Researcher: What is the target, and where does the binder sit?

Modeller: It is a probable histidinol-phosphatase from Schizosaccharomyces pombe. The binder, a nanobody, sits on a patch of loops and helices that mixes hydrophobic, polar and charged side chains. The structures are computed, so every effect on binding is a prediction rather than a measurement.

Researcher: Here is the target sequence: MPISSHSHSGQFCLHAQGKLEDVIQEAIQQGFQSFSFTEHTPRDRVEDLYPEELHLQPEDLFKTFDEYVNEARRLKQNYGDQINILIGAETEYIRPESVELLKSLNTKYNLDYFVGSVHHVNSIPIDFSPELWQKALQHVGNNPEQLFIDYFEHQYDLMQRLHPLVIGHFDLICLFAPEDAKEVFKNSKSVWELIQRNIKYAVSYGGIFEINTSAFRKGWKTAYPQQRLLELMVEQGAQLTLSDDSHGPHQVGLNYHLAKSYLDKCGITSLCMIEKGPDGNGTVVKNVTVDNVWSKFVGTNGITNT

And the starting nanobody: QVQLQESGGGLVQPGGSLRLSCAASGFTFSQYYMQWVRQAPGEGREWVSIINQGGDTTYYADSVKGRFTIARDNVKNTLYLLMDSLKSDDTAVYYCAAPYEDEYGSRESDHWGQGTQVTVSS

Predicted structure:
């Protein structure tokens, strides 16, 4: 029975589709046992708005996040007998001050967990488009090694100060990297020392790395993280979970058949599922077999054979 | 194939009104934020209005606020822009657009219609 630790809806995310209720109904229909709502956290500055958000003010994002939490709680009441629902958020780490905002949101809403994600390097989006990725590169003097260093330093700061339970798309910085930058990533001793540091740190506080299938729909041959990184995580004793990072009902369980093949290739037989604690306090991490996760999966999203 | 077809443009005097329509097909219309964007001669594209999937949340550029109304009919798969109190500054080609993420994850370009000309002149 499938799981997802990371999801979005078009109700609260401009680049996503459908209502949150449509998303959870699709997960139930596909036989999911656990599904986490993890909408993006609001940003507090006008300059932190994405290009798609130019019609908004930061106050609109806070209002939207409040509406998200209310709807998520309503859906958990209505569907919680059919599927395990967790209510969290995906972080927007833009600058060091972002962590204080994230802590205040957790205090206000008592979220189940964060997906600890870095979508900006030096306050410039790295997952929006190749053009903005190039601007982030230009900001560091066209030095790809420095861009990767800055990404993993931001990730480390987020880990140290927030302890997000789930580490979102570990290698997102590679999404729009051109081939020459990818070669730098592969061969940089400095970058790989930071990667090892960040993995060891997350392991030390019980952080869980997501296997994120959204990379497949973006043209990758692997999930996030890429195979060499996933192998290093296993070597370091990391805990792993699964997500579709769905941005609408059409993306629920998308490419999970490719993820199964990828995990089999890497020799992975166990994943983590996140649940509420026994008396409704905090979260509990449960081991599930890969075979159990794909058992009773009836999703057809991304299946193109007749 | 995603298709967006605008209609209802034309020549109108200052202070006049128009209703633009956008017929959508090739995707599940009710699952998308929709927007109107305009482009005046020799200018870049300017967003005009955005409406959420259900039609209950709307946003307007300051230049059109109070004069324009965005609406949608999810049964007919149609987006509307009701334009009142038109000014010469509103002269542009008006496009409807849907969000688009390409096969590599880039969100730089939305799906666009072919546009409809609105001309406001005395």
């Amino acid at each position: 029975m499938p799981i997802s630790s990371h999801s979005h809806s078009g109700q609260f995310c401009l680049h996503a589709q459908g209502k949150l209720e449509d998303v959870i109904q699709e997960a139930i229909q596909q036989g999911f046992q656990s599904f986490s709502f993890t909408e993006h956290t609001p940003r507090d500055r006008v300059e932190d708005l994405y290009p798609e958000e130019l019609h908004l003010q930061p106050e609109d994002l806070f209002k939207t996040f409040d509406e998200y939490v209310n709807e998520a709680r309503r859906l958990k009441q209505n569907y919680g007998d059919q599927i395990n629902i967790l209510i969290g958020a995906e972080t927007e780490y833009i600058r060091p001050e972002s962590v204080e905002l994230l802590k205040s949101l957790n205090t206000k809403y008592n979220l189940d967990y964060f997906v600890g994600s870095v979508h900006h390097v030096n306050s410039i989006p790295i997952d929006f488009s190749p053009e903005l990725w190039q601007k982030a590169l230009q900001h560091v003097g066209n030095n790809p090694e420095q861009l990767f260093i800055d990404y993993f330093e931001h990730q480390y700061d987020l880990m140290q100060r927030l302890h997000p339970l789930v580490i979102g798309h570990f290698d997102l910085i590679c999404l729009f990297a051109p081939e020459d930058a990818k070669e730098v990533f592969k061969n940089s001793k400095s970058v790989w020392e930071l990667i090892q540091r960040n993995i060891k740190y997350a392991v030390s506080y019980g952080g869980i790395f997501e296997i994120n299938t959204s990379a497949f729909r973006k043209g990758w041959k692997t999930a996030y993280p890429q195979q060499r990184l996933l192998e290093l995580m296993v070597e370091q004793g990391a805990q792993l979970t699964l997500s579709d990072d769905s941005h609408g009902p059409h993306q629920v369980g998308l490419n999970y058949h490719l993820a199964k093949s990828y995990l089999d290739k890497c020799g992975i037989t166990s994943l983590c599922m996140i649940e509420k604690g026994p008396d409704g306090n905090g979260t509990v991490v449960k081991n599930v077999t890969v075979d159990n996760v794909w058992s009773k999966f009836v999703g057809t999203n991304g299946i193109t054979n007749t | 194939q995603v298709q967006l077809q605008e209609s209802g443009g034309g020549l109108v005097q200052p202070g006049g009104s128009l209703r633009l329509s956008c017929a959508a097909s090739g995707f599940t219309f009710s699952q998308y934020y929709m927007q109107w964007v305009r482009q005046a001669p020799g200018e870049g594209r300017e967003w005009v209005s955005i409406i959420n999937q259900g039609g209950d949340t709307t946003y307007y550029a300051d230049s059109v606020k109070g004069r324009f109304t965005i609406a949608r009919d999810n049964v007919k798969n149609t987006l509307y822009l009701l334009m009142d109190s038109l000014k010469s500054d509103d002269t542009a080609v008006y496009y409807c657009a849907a969000p688009y993420e390409d096969e590599y994850g880039s969100r730089e370009s939305d799906h666009w219609g072919q546009g409809t000309q609105v001309t406001v002149s005395s």

Numbering each chain sequentially, without an antibody scheme, what touches what?

Modeller: The binder's CDR1 loop meets target Leu14 and Gln17. CDR2 reaches target Gly10, His55 and Leu56, with framework Trp47 also against His55. CDR3 contacts target His15, Glu52, Phe128, Ser129 and Phe176.

Researcher: The first step is Gln35→Ala, in the binder's CDR1. What happens?

Modeller: It is predicted to be deleterious. Gln35 has no consistent target contact, yet with alanine the nanobody cannot be placed reliably. The contacts do not explain this; the longer side chain may support neighbouring binder residues.

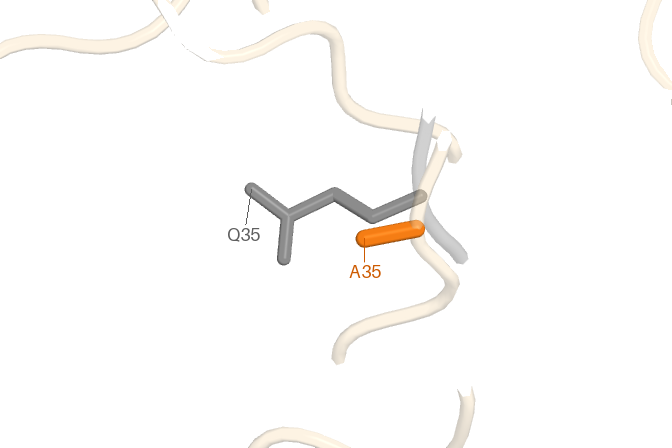
Gln35→Ala, with the old side chain gray and the new one orange; target residues, blue in close-ups, are too distant to appear here. Here and below, any dashes link polar atoms that lie close in one sampled model; the text follows the consensus of the predictions, so the two can differ.

Researcher: What about Arg107→Trp, in CDR3?

Modeller: That variant is predicted to bind more weakly than the start. Arg107 forms a salt bridge with target Glu52, hydrogen-bonds to His15, lies against His15 and Phe128, and pairs its backbone with that of Phe128. Tryptophan leaves the binding mode uncertain, plausibly because a rigid, uncharged ring cannot reproduce those polar interactions.

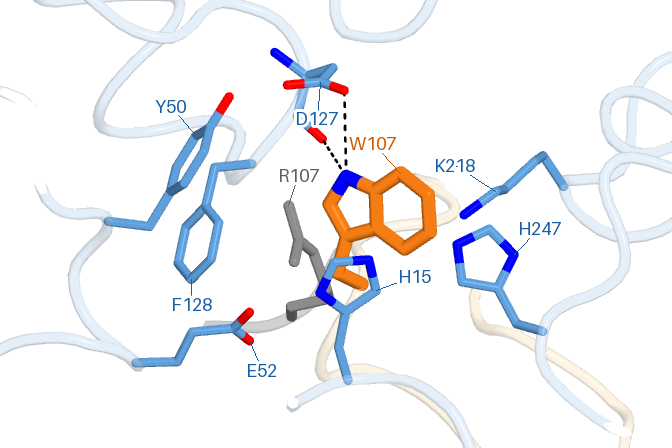
Arg107→Trp among target residues including His15, Glu52 and Phe128.

Researcher: And Gln35→Tyr?

Modeller: This substitution is expected to enhance affinity, and it gives the best design so far. Like glutamine, tyrosine makes no persistent target contact here, and binder Gln53 loses its packing against target Gly10, so the contacts offer no explanation. Given the alanine result, a larger side chain may fill space that steadies the binding face.

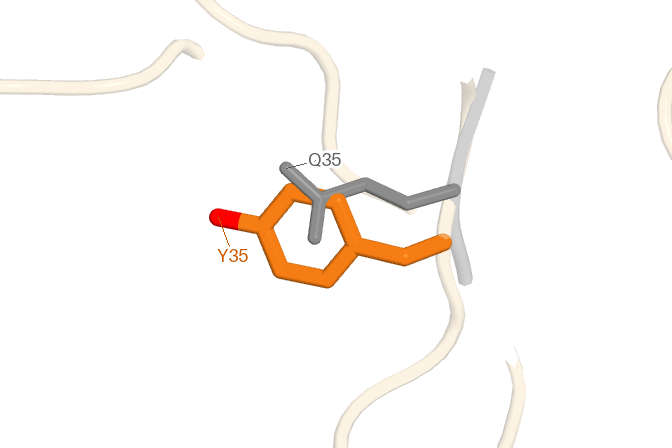
Gln35→Tyr, with no target residue near enough to draw.

Researcher: With Tyr35 kept, how does Gln31→Asn/Ile50→Ala fare?

Modeller: The pair is inferior by the score and is dropped. In CDR1, Asn31 still rests against target Gln17 and adds a backbone hydrogen bond with Gly18. Binder Tyr33 gains a hydrogen bond and packing with target His55, and binder Gln53 regains its packing. In CDR2, however, Ala50 only grazes His55, where isoleucine sat against the ring. That loss may outweigh the gains, though neither substitution is isolated.

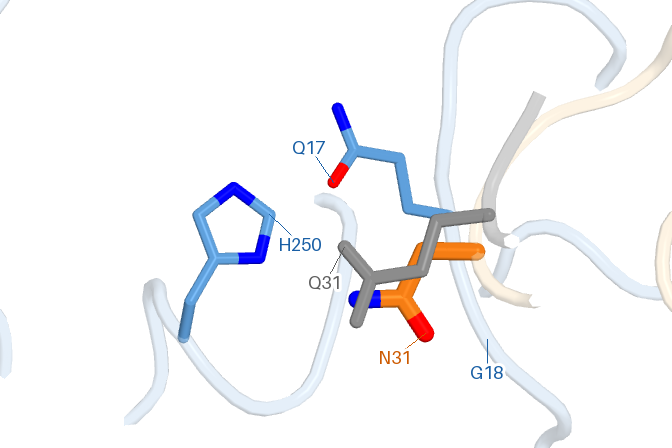
Gln31→Asn beside target Gln17, Gly18 and His250.

Researcher: What does Arg107→Phe/Glu108→Asn do in CDR3?

Modeller: It is expected to reduce affinity greatly, and no dependable pose emerges. Beyond arginine's network, it replaces a glutamate that hydrogen-bonds to target Ser129 and touches Ser129 and Glu131. Removing a negative charge near Glu131 might ease repulsion, but phenylalanine cannot form the salt bridge to Glu52. Losing arginine is a plausible cause, as with tryptophan, although Asn108 may contribute.

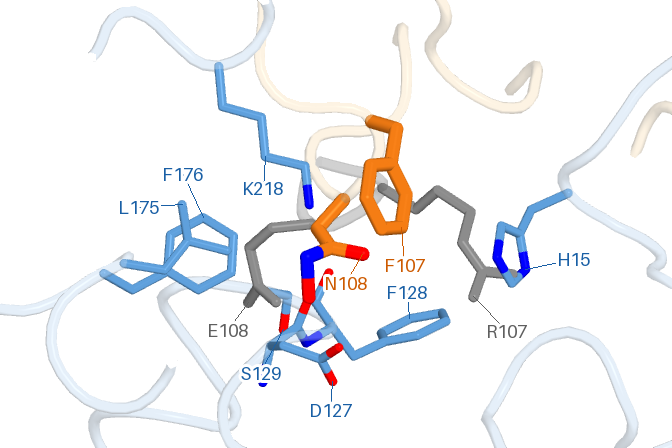
Arg107→Phe/Glu108→Asn near target His15, Phe128 and Ser129, with the old binder overlaid on the new pose.

Researcher: How about Gln31→Ser/Ile50→Val?

Modeller: This variant is predicted to bind more tightly, and both substitutions join Tyr35 in the best design so far. Ser31 preserves the contact with target Gln17, and Val50 the one with His55. Valine, unlike alanine, retains a branched hydrophobic surface for the histidine ring. Still, unchanged contacts do not explain the gain, and neither substitution can take the credit alone.

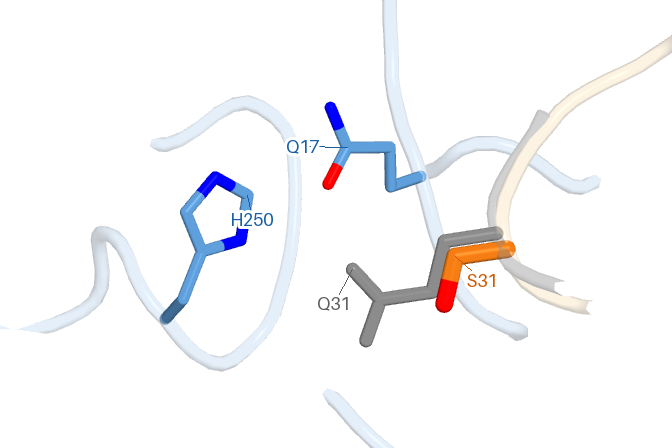
Gln31→Ser beside target Gln17 and His250.

Researcher: What follows from Ser109→Ala, in CDR3?

Modeller: It is predicted to be neutral, so serine stays. Neither side chain engages the target consistently, suggesting that the serine hydroxyl matters little. Elsewhere, binder Ser31 gains a hydrogen bond to target Gln17, and binder Tyr35 meets target Glu52 and bonds to its backbone. Binder Glu108 loses its packing against target Glu131.

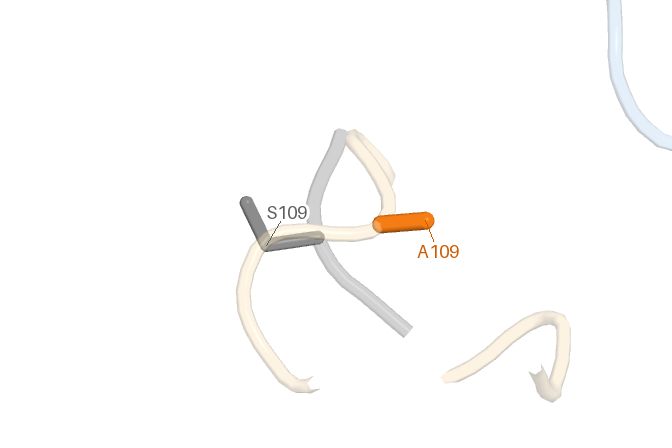
Ser109→Ala, with no target residue within drawing range.

Researcher: And Ser31→Thr, in CDR1?

Modeller: Predicted affinity is essentially unchanged, and Ser31 is retained. Threonine adds a methyl group but only brushes target Gln17, which serine packs against. Binder Tyr32 and Tyr100 pick up contacts with target Thr306, and binder Glu101 forms a salt bridge with target Arg217, without a net advantage.

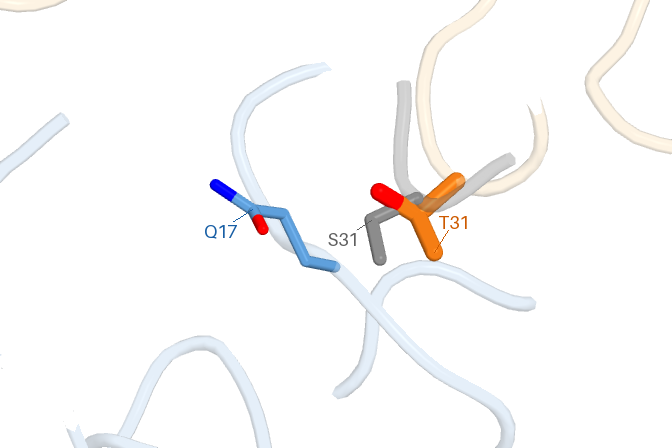
Ser31→Thr next to target Gln17.

Researcher: What is the effect of Ser31→Gln/Gly105→Ala?

Modeller: It is predicted to be strongly deleterious, leaving the nanobody without a convincing placement. Gly105, in CDR3, lies just within reach of target Asp127, Phe128, Phe176 and Lys218. A methyl group might crowd that spot or disfavor a backbone turn open to glycine. Earlier designs accommodate Gln31 against target Gln17, so suspicion falls on Ala105, though this step does not separate them.

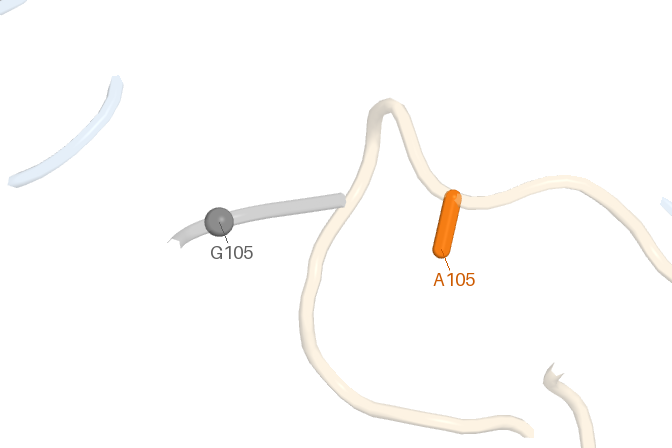
Gly105→Ala, with the old binder overlaid on the new pose and no target residue near enough to draw.

Researcher: How does Ser109→Phe compare?

Modeller: It is level with the best design so far by the score, and is not kept. The ring reaches target Pro51 and Glu52, which serine does not, and binder Ser31 and Tyr35 gain the same contacts as with Ala109. However, binder Gln53 loses its hydrogen bond to target Gly10, while binder Glu108 loses its bond to Ser129 and packing against Glu131. Gains and losses may cancel.

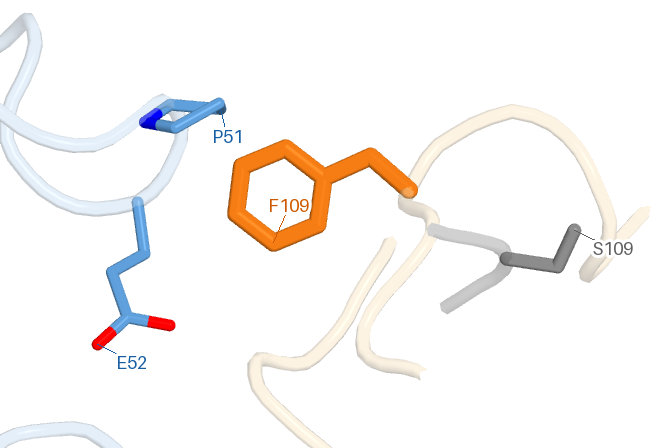
Ser109→Phe beside target Pro51 and Glu52.

Researcher: What about Ser31→Gln/Gly105→Ser?

Modeller: That variant is predicted to bind much more weakly. Its pose is too uncertain to say what replaces the contacts of Ser31 and Gly105. Small polar and nonpolar side chains at 105 now give similar results, suggesting a need for glycine's compactness or flexibility, although both variants also carry Gln31.

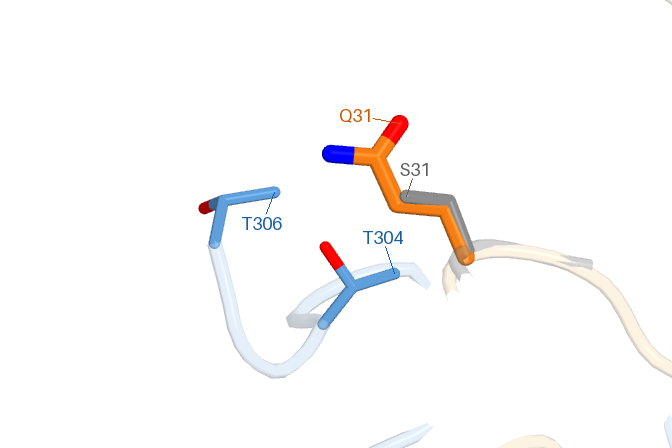
Ser31→Gln near target Thr304 and Thr306, with the old binder overlaid on the new pose.

Researcher: And Ser109→Tyr?

Modeller: Tyrosine is predicted to be beneficial and enters the best design so far. Where serine had no regular contact, it lightly touches target Pro51 and Glu52. Binder Tyr35 bonds to the Glu52 backbone and packs against Glu52 and His55, while binder Gln53 loses its bond to Gly10 and Glu108 its packing against Glu131. Tyr35 also reaches Glu52 in the neutral alanine and phenylalanine variants, but gains His55 only here, so the benefit may be indirect.

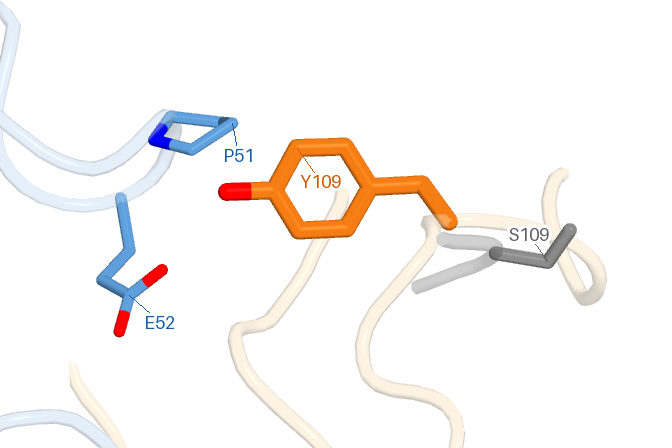
Ser109→Tyr beside target Pro51 and Glu52.

Researcher: With Tyr109 in place, what does Ser31→Thr do?

Modeller: It is probably inferior by the score, so serine remains. Ser31 now both hydrogen-bonds to and packs against target Gln17. Threonine keeps only the bond, and binder Tyr32 loses its own bond to Gln17. The extra methyl, neutral earlier, may fit less comfortably in this background.

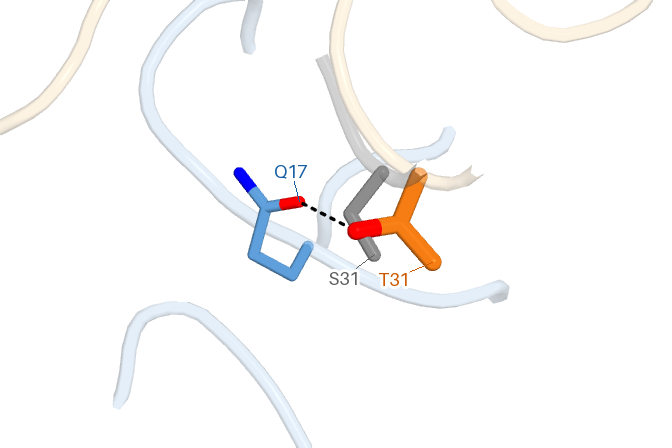
Ser31→Thr in the Tyr109 design, next to target Gln17.

Researcher: What happens with Tyr104→Leu, in CDR3?

Modeller: Leucine is expected to reduce affinity and is not adopted. Both residues merely skim target Leu175, Phe176 and Lys218. Binder Tyr109 gains hydrogen bonds to the backbones of target Pro51 and Glu52, plus packing against Pro51. But binder Tyr35 and Pro99 lose packing against target Glu52 and His15 respectively, and binder Glu101 loses its salt bridge to Arg217. The aromatic ring may help hold CDR3 in shape.

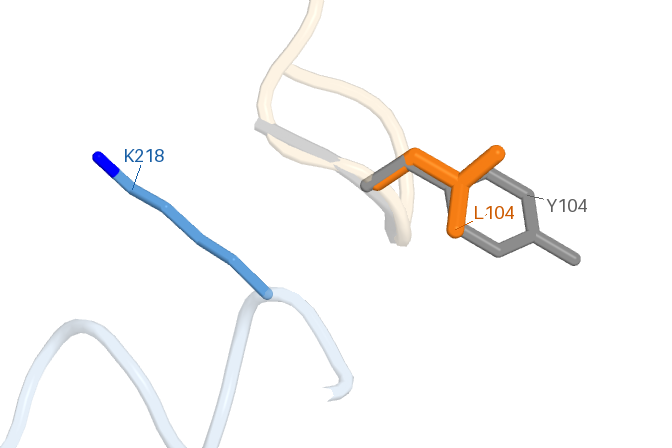
Tyr104→Leu near target Lys218.

Researcher: Which design ranks highest overall?

Modeller: The one carrying Gln31→Ser/Gln35→Tyr/Ile50→Val/Ser109→Tyr. It is predicted to bind far more tightly than the start, with moderate confidence in the modelled interface.

Its sequence is: QVQLQESGGGLVQPGGSLRLSCAASGFTFSSYYMYWVRQAPGEGREWVSVINQGGDTTYYADSVKGRFTIARDNVKNTLYLLMDSLKSDDTAVYYCAAPYEDEYGSREYDHWGQGTQVTVSS

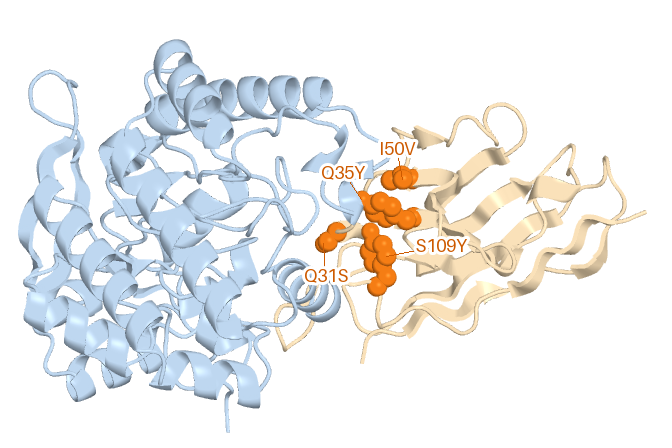
The whole final complex, with the target pale blue, the binder pale orange and the side chains that differ from the start as orange spheres.

Researcher: So what does this target want from a binder?

Modeller: In CDR3, the predictions favor Arg107, whose charge and hydrogen bonding suit target Glu52 and His15, alongside compact Gly105 and aromatic Tyr104. Binder Glu101 pairs with target Arg217. Around target Pro51, Glu52 and His55, they favor tyrosines at binder positions 35 and 109 and a branched hydrophobic residue at 50, with binder Trp47 and Tyr59 completing the packing. Facing target Gln17, small, polar Ser31 is favored, at least together with Val50.

They argue against aromatics at 107, alanine at 35 and leucine at 104. On the evidence of paired substitutions only, they also discourage alanine at 50 and adding a side chain at 105.